# Designing an antibody Fv against a Panagrolaimus protein

The target is the peptidase A2 domain-containing protein from Panagrolaimus.

Target sequence: MPLCRKILSFDQENVPKIMISPKINGKVFEFILDTGAFATMANKEVWEAIGKPYLHPSNRAVGGIGGHVLPLGRCRVSVEIHGKTSREWLYIIENGMMLFGRNWIDSLTIKIEH

Starting Fv, numbered sequentially along each chain: VH: QVQLQESGAELVRPGASVKLSCKASGYTFTGYYMNWVKQRPGQGLEWIGNIYTATGSINYNQKFKDKATLTVDKSSNTAYIQLSSPTSEDSAVYYCTREEEGIAYWGQGTTLTVSA VL: DIQLTQSPALMSASPGEKVTMTCSASSSVSIIYWYQQKPRSSPKPWIYLTSNLVSGVPARFSGSGSGTSYSLTISSMEAEDAATYYCQQDKRTPYTFGGGTKLELK

Here is the predicted structure of the unmutated complex.
Amino acid sequence: MPLCRKILSFDQENVPKIMISPKINGKVFEFILDTGAFATMANKEVWEAIGKPYLHPSNRAVGGIGGHVLPLGRCRVSVEIHGKTSREWLYIIENGMMLFGRNWIDSLTIKIEH
Amino acid sequence: QVQLQESGAELVRPGASVKLSCKASGYTFTGYYMNWVKQRPGQGLEWIGNIYTATGSINYNQKFKDKATLTVDKSSNTAYIQLSSPTSEDSAVYYCTREEEGIAYWGQGTTLTVSA
Amino acid sequence: DIQLTQSPALMSASPGEKVTMTCSASSSVSIIYWYQQKPRSSPKPWIYLTSNLVSGVPARFSGSGSGTSYSLTISSMEAEDAATYYCQQDKRTPYTFGGGTKLELK
């Protein structure tokens, strides 16, 4: 069972990132925990790796502090993390970083300390 | 067109393990959850569990974890449910269902009768 | 587990009457699905994602609700609407169904 591990890496201005590793449709991926993003998003490669679940239309622009893009769509996925399993919306973008946003933070009751 | 063809009705004695099948056609089999649902005569619907055909990941209803075993065979586009040590409580119609676009596609159901 | 309670368990309506049945969840689910089932048939998807009618479902049907409280409404009862209706949640495993509302023609 994957544990929530803090993996520190540095981006612009040497700001540390908090990493979180949900199991999505049976496969584990690393995401950047981002309270500045509403939508949890993944790139097209992740969508393909989880079997190309149906993409519902979405006209919500998604992203974080660095800007927003229109996603390819959103799909319902089964998410397991910290012993909890639920169905969640995952937004799929053509390219970009994997962000674990407020919709999953709130729904999966992820506790953010520090 | 999407079709889920379930195996034929079964009559079994208590304790004799049984395996029911659900053959899918009309779509790409991988990339969907296949769900199994139980309905006893005159009663409601109970979700048994599902299996994700792309990864083999399984979610069981804990009530059925020691009763049901879910598998898939990708080469034949078939999902299976195996029921161990059946009792009269297991007599029911068993449905397979697959969700797409929020809409579930249902098999016709397999009636299992466990004789006393 | 999230329990879904449907009310009423049994109801009757005359042709032309407005019918409303409810589905109450023990915790917030945000999305509810509805199925129609007639005797000796598998359940048919009827309303998905709370309020969207499945193709072929008559426009007299509607779904609504949020949080823990959801409803299915028939604006004007027709004989063919007599059936059992089930709600379902898929927010948390185990996925659960309501106990059903049996709608009879009066």

All structures and binding outcomes here are computed predictions, and none has been measured in an experiment.

## Design 1

Q: What does tryptophan in place of heavy-chain Tyr33, in CDR-H1, do?

A: It is predicted to boost binding and becomes the running best. Like tyrosine, it rests against target Asn25 and Ser78, but it also hydrogen-bonds to Asn25, suggesting that the indole suits this polar patch. Elsewhere, new hydrogen bonds join heavy-chain Glu101 to target Tyr54 and light-chain Tyr33 to target Arg76.

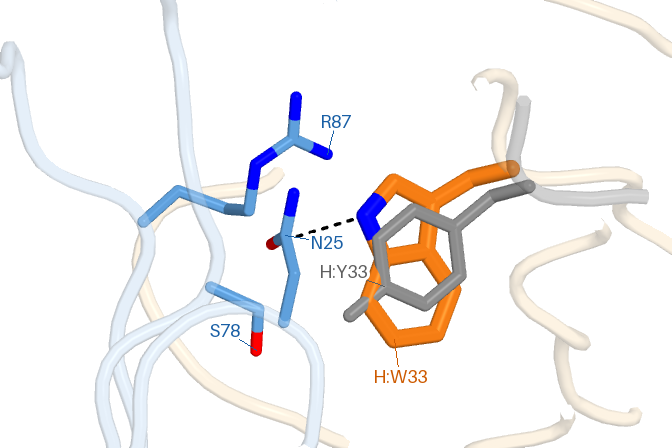
Tryptophan (orange) in place of heavy-chain Tyr33 (gray), with target Asn25, Ser78 and Arg87 (blue). Each close-up shows one of several predicted models, with close polar atoms joined by dashes; only those that persist from model to model count as bonds in the text.

## Design 2

Q: How does alanine in place of light-chain Arg92, in CDR-L3, fare?

A: Predicted binding stays about the same, so arginine is kept. Arginine lies against target Ser86, whereas alanine only grazes Thr85 and Ser86. The long side chain's packing apparently contributes little.

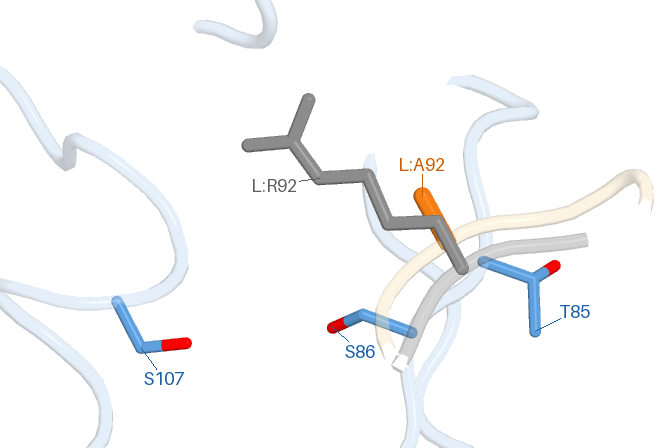
Alanine in place of light-chain Arg92, with target Thr85, Ser86 and Ser107.

## Design 3

Q: What follows from leucine in place of heavy-chain Tyr52, in CDR-H2?

A: The change is predicted to diminish binding and is dropped. Tyrosine packs against target Asn25 and Ile50, hydrogen-bonding to Asn25 and the Ile50 backbone. Leucine, shorter and without a hydroxyl, keeps only the Asn25 packing, which probably explains the decline. Heavy-chain Thr55 also loses target Lys27, and light-chain Tyr33 its bond to target Arg76.

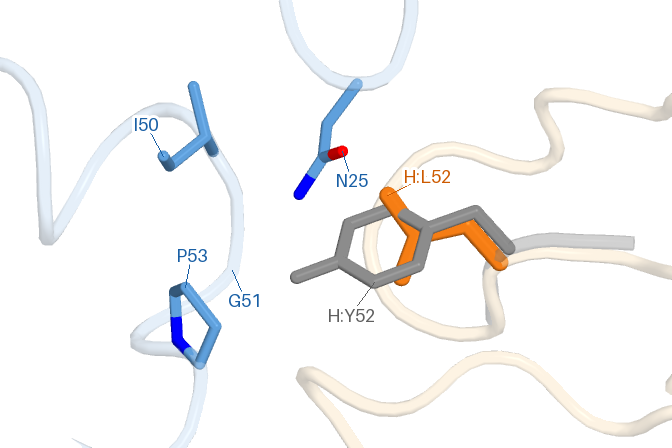
Leucine in place of heavy-chain Tyr52, with target Asn25, Ile50, Gly51 and Pro53.

## Design 4

Q: What happens with glycine in place of light-chain Tyr33, in CDR-L1?

A: Modelled binding holds level, and the running best stands. The hydrogen bond to target Arg76 disappears, but shifts elsewhere may compensate. Heavy-chain Glu101 trades target Tyr54 for Trp89 and heavy-chain Thr55 leaves target Lys27, while heavy-chain Asn59 bonds to target Ser78 and light-chain Lys91 gains a bond to the target's Arg87 backbone.

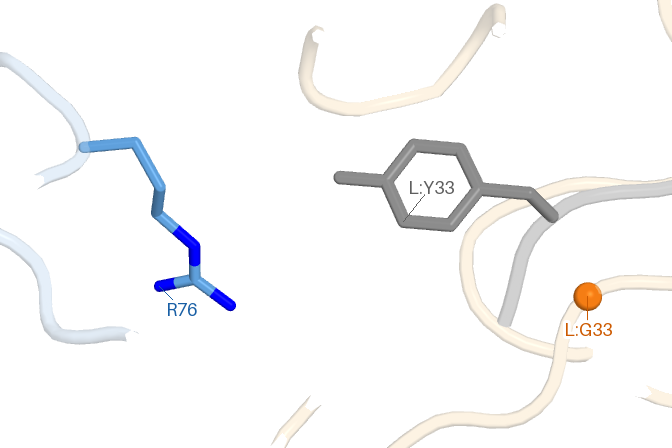
Glycine in place of light-chain Tyr33, with target Arg76.

## Design 5

Q: What is the effect of aspartate in place of heavy-chain Gly31, in CDR-H1?

A: It is predicted to diminish binding sharply, so glycine stays. Glycine just brushes target Gly51 and Pro53. The variant cannot be placed reliably on the target, so its contacts offer no explanation. Possibly a short, charged side chain is hard to accommodate beside this target loop.

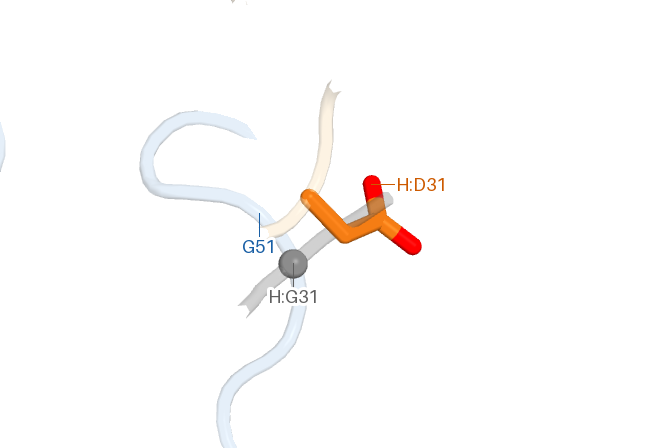
Aspartate in place of heavy-chain Gly31, with target Gly51.

## Design 6

Q: How does phenylalanine in place of light-chain Leu49, in CDR-L2, compare?

A: Binding is expected to be much the same, and leucine remains. Leucine already leans on target Trp89. The aromatic ring keeps that contact and reaches target His56 too, without evident benefit.

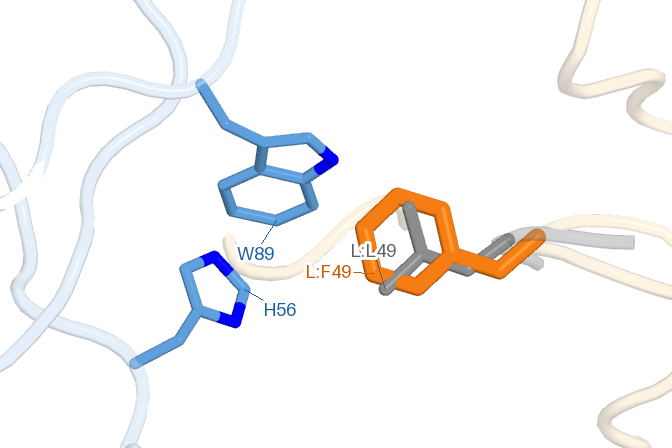
Phenylalanine in place of light-chain Leu49, with target His56 and Trp89.

## Design 7

Q: What comes of phenylalanine in place of heavy-chain Ser57 (CDR-H2) together with leucine in place of heavy-chain Glu101 (CDR-H3)?

A: The pair leaves predicted binding essentially unchanged, and neither is kept. Phenylalanine settles against target Asn25 and Gly26, which serine only skimmed. Leucine gives up glutamate's hydrogen bond and packing with target Tyr54 to sit against His56 and Trp89. Among other shifts, heavy-chain Trp33 gains target Arg87 and light-chain Ile31 loses target Trp89. Gains and losses may cancel, though the separate effects are unknown.

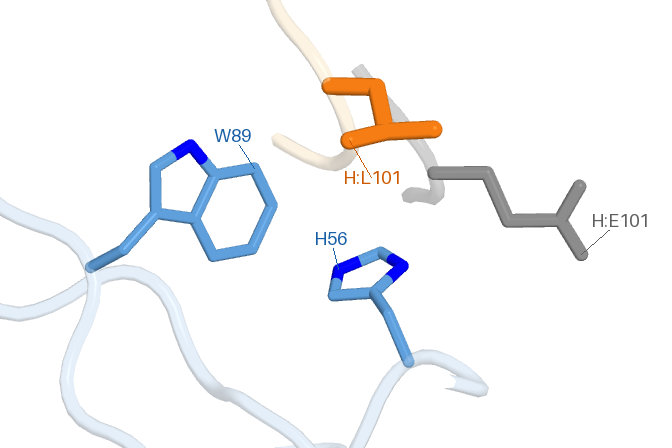
Leucine in place of heavy-chain Glu101, with target His56 and Trp89 and the old binder overlaid on the new pose.

## Design 8

Q: What does aspartate in place of heavy-chain Thr55, in CDR-H2, do?

A: This change is predicted to diminish binding greatly and is discarded. Threonine hydrogen-bonds to the target's Asn25 backbone and packs against Lys27. No dependable complex emerges with aspartate. Although a carboxylate could pair with lysine, it probably cannot stand in for threonine's hydroxyl and methyl groups.

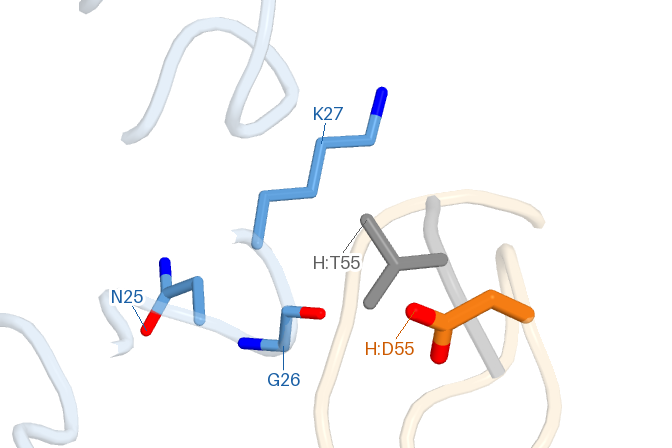
Aspartate in place of heavy-chain Thr55, with target Asn25, Gly26 and Lys27.

## Design 9

Q: How does isoleucine in place of heavy-chain Trp33 fare?

A: Isoleucine is predicted to diminish binding steeply, so tryptophan stays. Tryptophan covers target Asn25 and Ser78 and hydrogen-bonds to Asn25, whereas the variant's placement is uncertain. Since tyrosine also packed here, the patch seems to favor a flat ring with a polar group over a branched hydrocarbon.

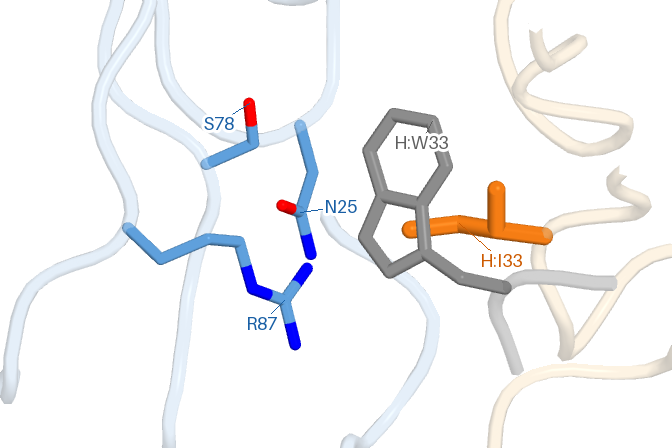
Isoleucine in place of heavy-chain Trp33, with target Asn25, Ser78 and Arg87.

## Design 10

Q: What happens with tyrosine in place of both heavy-chain Trp33 and light-chain Lys91 (CDR-L3)?

A: Together they are predicted to diminish binding severely, and both are dropped. In the running best, Trp33 engages target Asn25 and Ser78, while Lys91 forms a salt bridge with target Glu88, a hydrogen bond to Ser107 and a backbone pairing with Arg87. The variant has no trustworthy pose. The starting design did dock with heavy-chain Tyr33, so losing lysine's charge plausibly matters, but the decline cannot be apportioned between the changes.

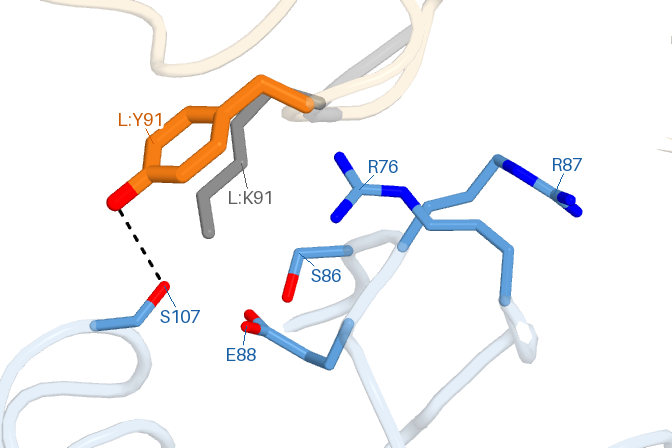
Tyrosine in place of light-chain Lys91, with target Arg76, Ser86, Arg87, Glu88 and Ser107.

## Design 11

Q: What results from tyrosine in place of light-chain Leu49?

A: Computed binding hardly moves, and leucine is retained. Like phenylalanine, tyrosine keeps target Trp89 and adds His56. Light-chain Thr93 gains a backbone hydrogen bond with target Thr85, while light-chain Ile31 loses target Trp89. Leucine appears to supply enough bulk here.

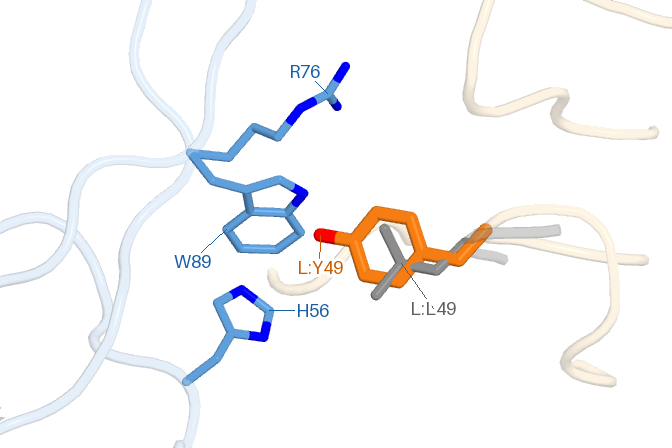
Tyrosine in place of light-chain Leu49, with target His56, Arg76 and Trp89.

## Design 12

Q: How does glutamine in place of heavy-chain Gly31 compare?

A: Predicted binding is about even, so glycine remains. Where glycine grazed target Gly51 and Pro53, glutamine hydrogen-bonds to the Lys52 backbone. Heavy-chain Tyr32 gains packing with target Tyr54, but heavy-chain Tyr52 and light-chain Leu49 lose theirs with target Ile50 and Trp89, respectively. A side chain evidently fits, so aspartate's problem was more likely its charge or geometry.

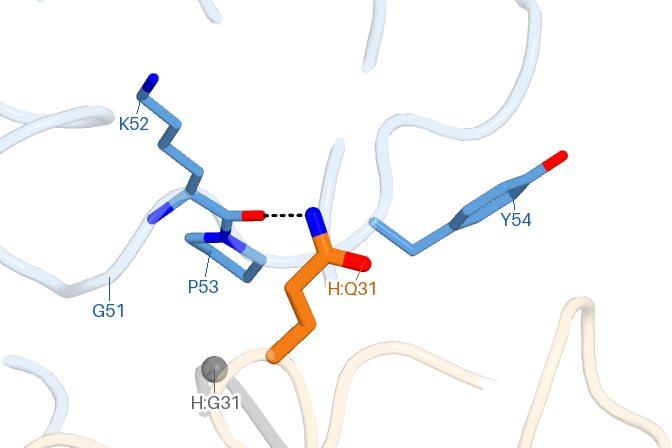
Glutamine in place of heavy-chain Gly31, with target Gly51, Lys52, Pro53 and Tyr54.

## Design 13

Q: What follows from glutamine in place of heavy-chain Trp33 plus aspartate in place of heavy-chain Ala54 (CDR-H2)?

A: The combination is predicted to diminish binding and is set aside. Beforehand, tryptophan lies against target Asn25 and Ser78, and alanine lightly touches target Ile50 and Gly51. The new arrangement is too uncertain to interpret. The missing ring, the added charge or both could be responsible.

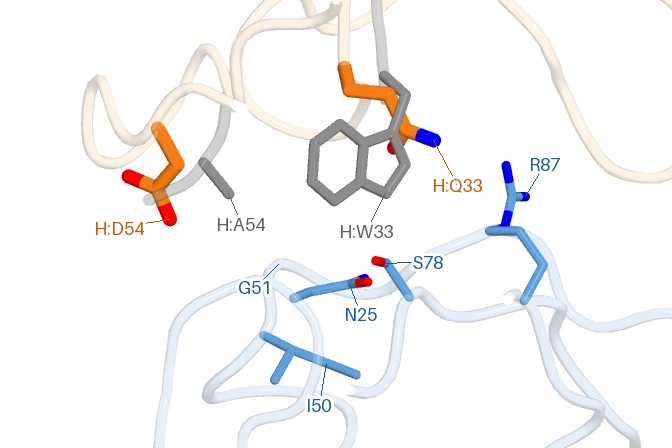
Glutamine and aspartate in place of heavy-chain Trp33 and Ala54, overlaid on the earlier pose, with target Asn25, Ile50, Gly51, Ser78 and Arg87.

## Design 14

Q: What is the effect of arginine in place of heavy-chain Glu101?

A: Arginine is predicted to boost binding greatly, giving a new running best. It still packs against target Tyr54, without glutamate's hydrogen bond. Heavy-chain Gly31 gains a backbone pairing with target Gly51 and light-chain Lys91 a bond to the target's Arg87 backbone, while heavy-chain Tyr52 loses its packing with target Ile50.

The local contacts do not explain so large a gain. Arginine may help the loops seat differently. Merely removing the acid seems insufficient, since leucine brought no gain, although it came with another change.

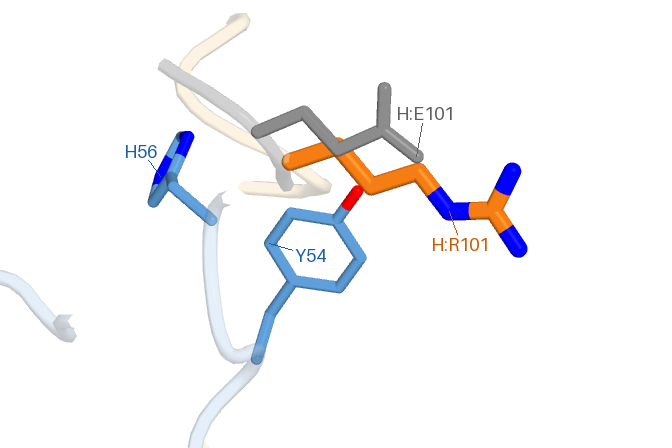
Arginine in place of heavy-chain Glu101, with target Tyr54 and His56.

## Design 15

Q: What comes of alanine in place of heavy-chain Ser57 along with aspartate in place of heavy-chain Gly102 (CDR-H3)?

A: The pair is predicted to boost binding, and both enter the running best. Alanine, like serine, only skims target Asn25 and Gly26. Glycine scarcely reached target His56, whereas aspartate hydrogen-bonds to it, rests against Arg76 and forms a salt bridge with Arg87. Light-chain Asp90 and Tyr95 also gain contacts with target Arg87. An acid plausibly suits this basic patch, though neither change is tested alone.

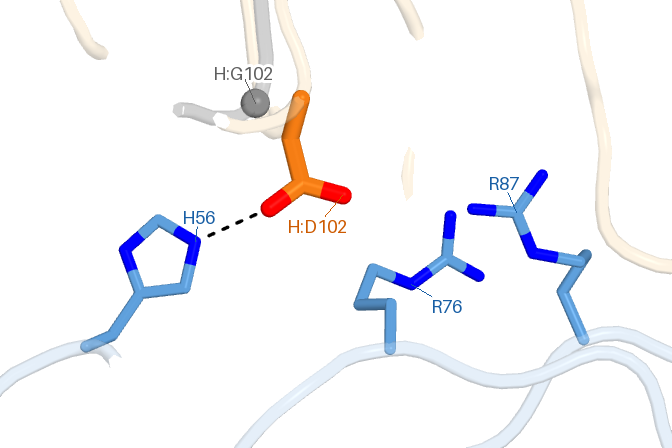
Aspartate in place of heavy-chain Gly102, with target His56, Arg76 and Arg87.

## Design 16

Q: What happens with tyrosine in place of heavy-chain Trp33 and glutamate in place of heavy-chain Arg101?

A: Restoring these starting residues is predicted to diminish binding sharply, so the running best stands. Tyrosine keeps the packing with target Asn25 and Ser78 and makes an Asn25 hydrogen bond that tryptophan by now lacks. Glutamate still meets target Tyr54, and heavy-chain Asp102 gains packing with target His56.

The cost may lie elsewhere: heavy-chain Thr30 leaves target Lys52, and heavy-chain Gly31 and Tyr52 lose their hydrogen bonds to target Gly51 and Asn25. This design cannot separate the two changes.

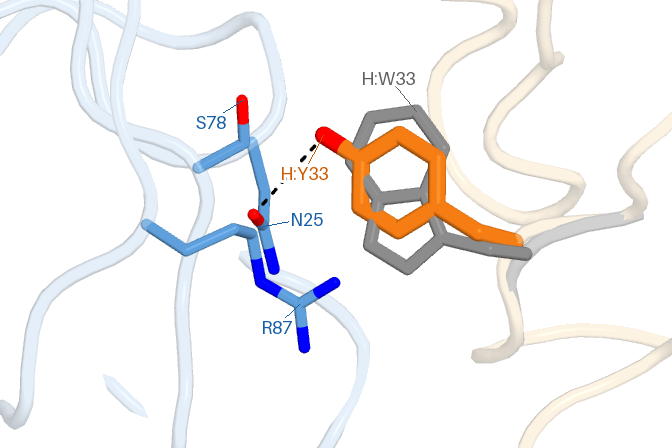
Tyrosine in place of heavy-chain Trp33, with target Asn25, Ser78 and Arg87.

## Design 17

Q: What does glutamate in place of heavy-chain Arg101 do alone?

A: It too is predicted to diminish binding greatly, so arginine stays. Arginine lies against target Tyr54, while glutamate merely brushes His56. Heavy-chain Thr30 and Gly31 again lose target Lys52 and Gly51, and heavy-chain Asp102 loses target Arg76. This isolates position 101 and suggests that arginine helps hold CDR-H1 against the target.

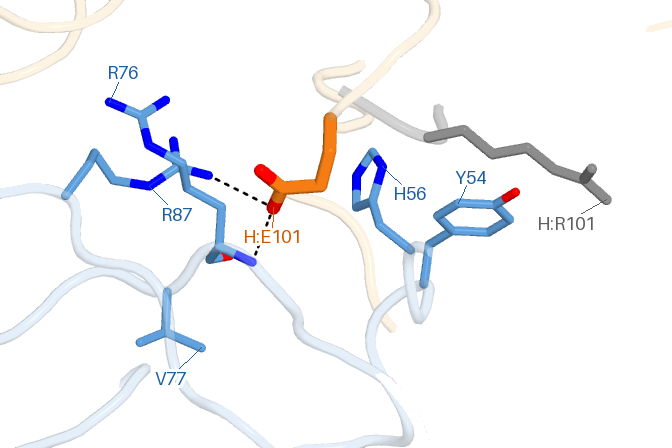
Glutamate in place of heavy-chain Arg101, with target Tyr54, His56, Arg76, Val77 and Arg87.

## The final design

Design 15 is the overall best, carrying heavy-chain Trp33, Ala57, Arg101 and Asp102 with the light chain unchanged. Together these changes are predicted to boost binding far beyond the start, and the interface is modelled with confidence.

Final sequence: VH: QVQLQESGAELVRPGASVKLSCKASGYTFTGYWMNWVKQRPGQGLEWIGNIYTATGAINYNQKFKDKATLTVDKSSNTAYIQLSSPTSEDSAVYYCTREERDIAYWGQGTTLTVSA VL: DIQLTQSPALMSASPGEKVTMTCSASSSVSIIYWYQQKPRSSPKPWIYLTSNLVSGVPARFSGSGSGTSYSLTISSMEAEDAATYYCQQDKRTPYTFGGGTKLELK

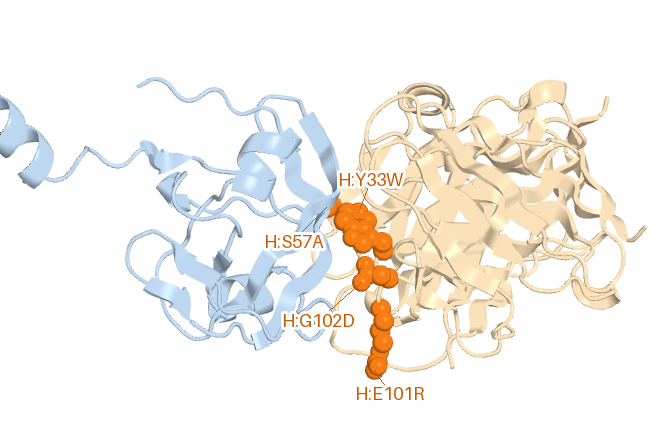
The whole final complex, with the target pale blue, the binder pale orange and side chains that differ from the start as orange spheres.

## What this target wants from a binder

On the heavy chain, the predictions favor polar aromatics around target Asn25: tryptophan at 33, also covering target Ser78, and tyrosine at 52, reaching the target's Ile50 backbone. Beside them they favor threonine at 55. In CDR-H3 they strongly prefer arginine at 101, against target Tyr54. Aspartate at 102, facing target His56, Arg76 and Arg87, looks favorable but is tested only alongside heavy-chain Ala57.

On the light chain, they support keeping Lys91 opposite target Glu88. Light-chain Asp90 and heavy-chain Glu99 also form modelled salt bridges with the target's arginine patch, though neither is varied. Light-chain positions 33, 49 and 92 tolerate the changes tried without gaining from them.

The predictions argue against aspartate at heavy-chain 31 or 55, glutamate at 101, and aliphatic replacements for the rings at 33 and 52. Negative charge appears to suit the patch around target Arg76 and Arg87, but a nearby target lysine is not reason enough to add it.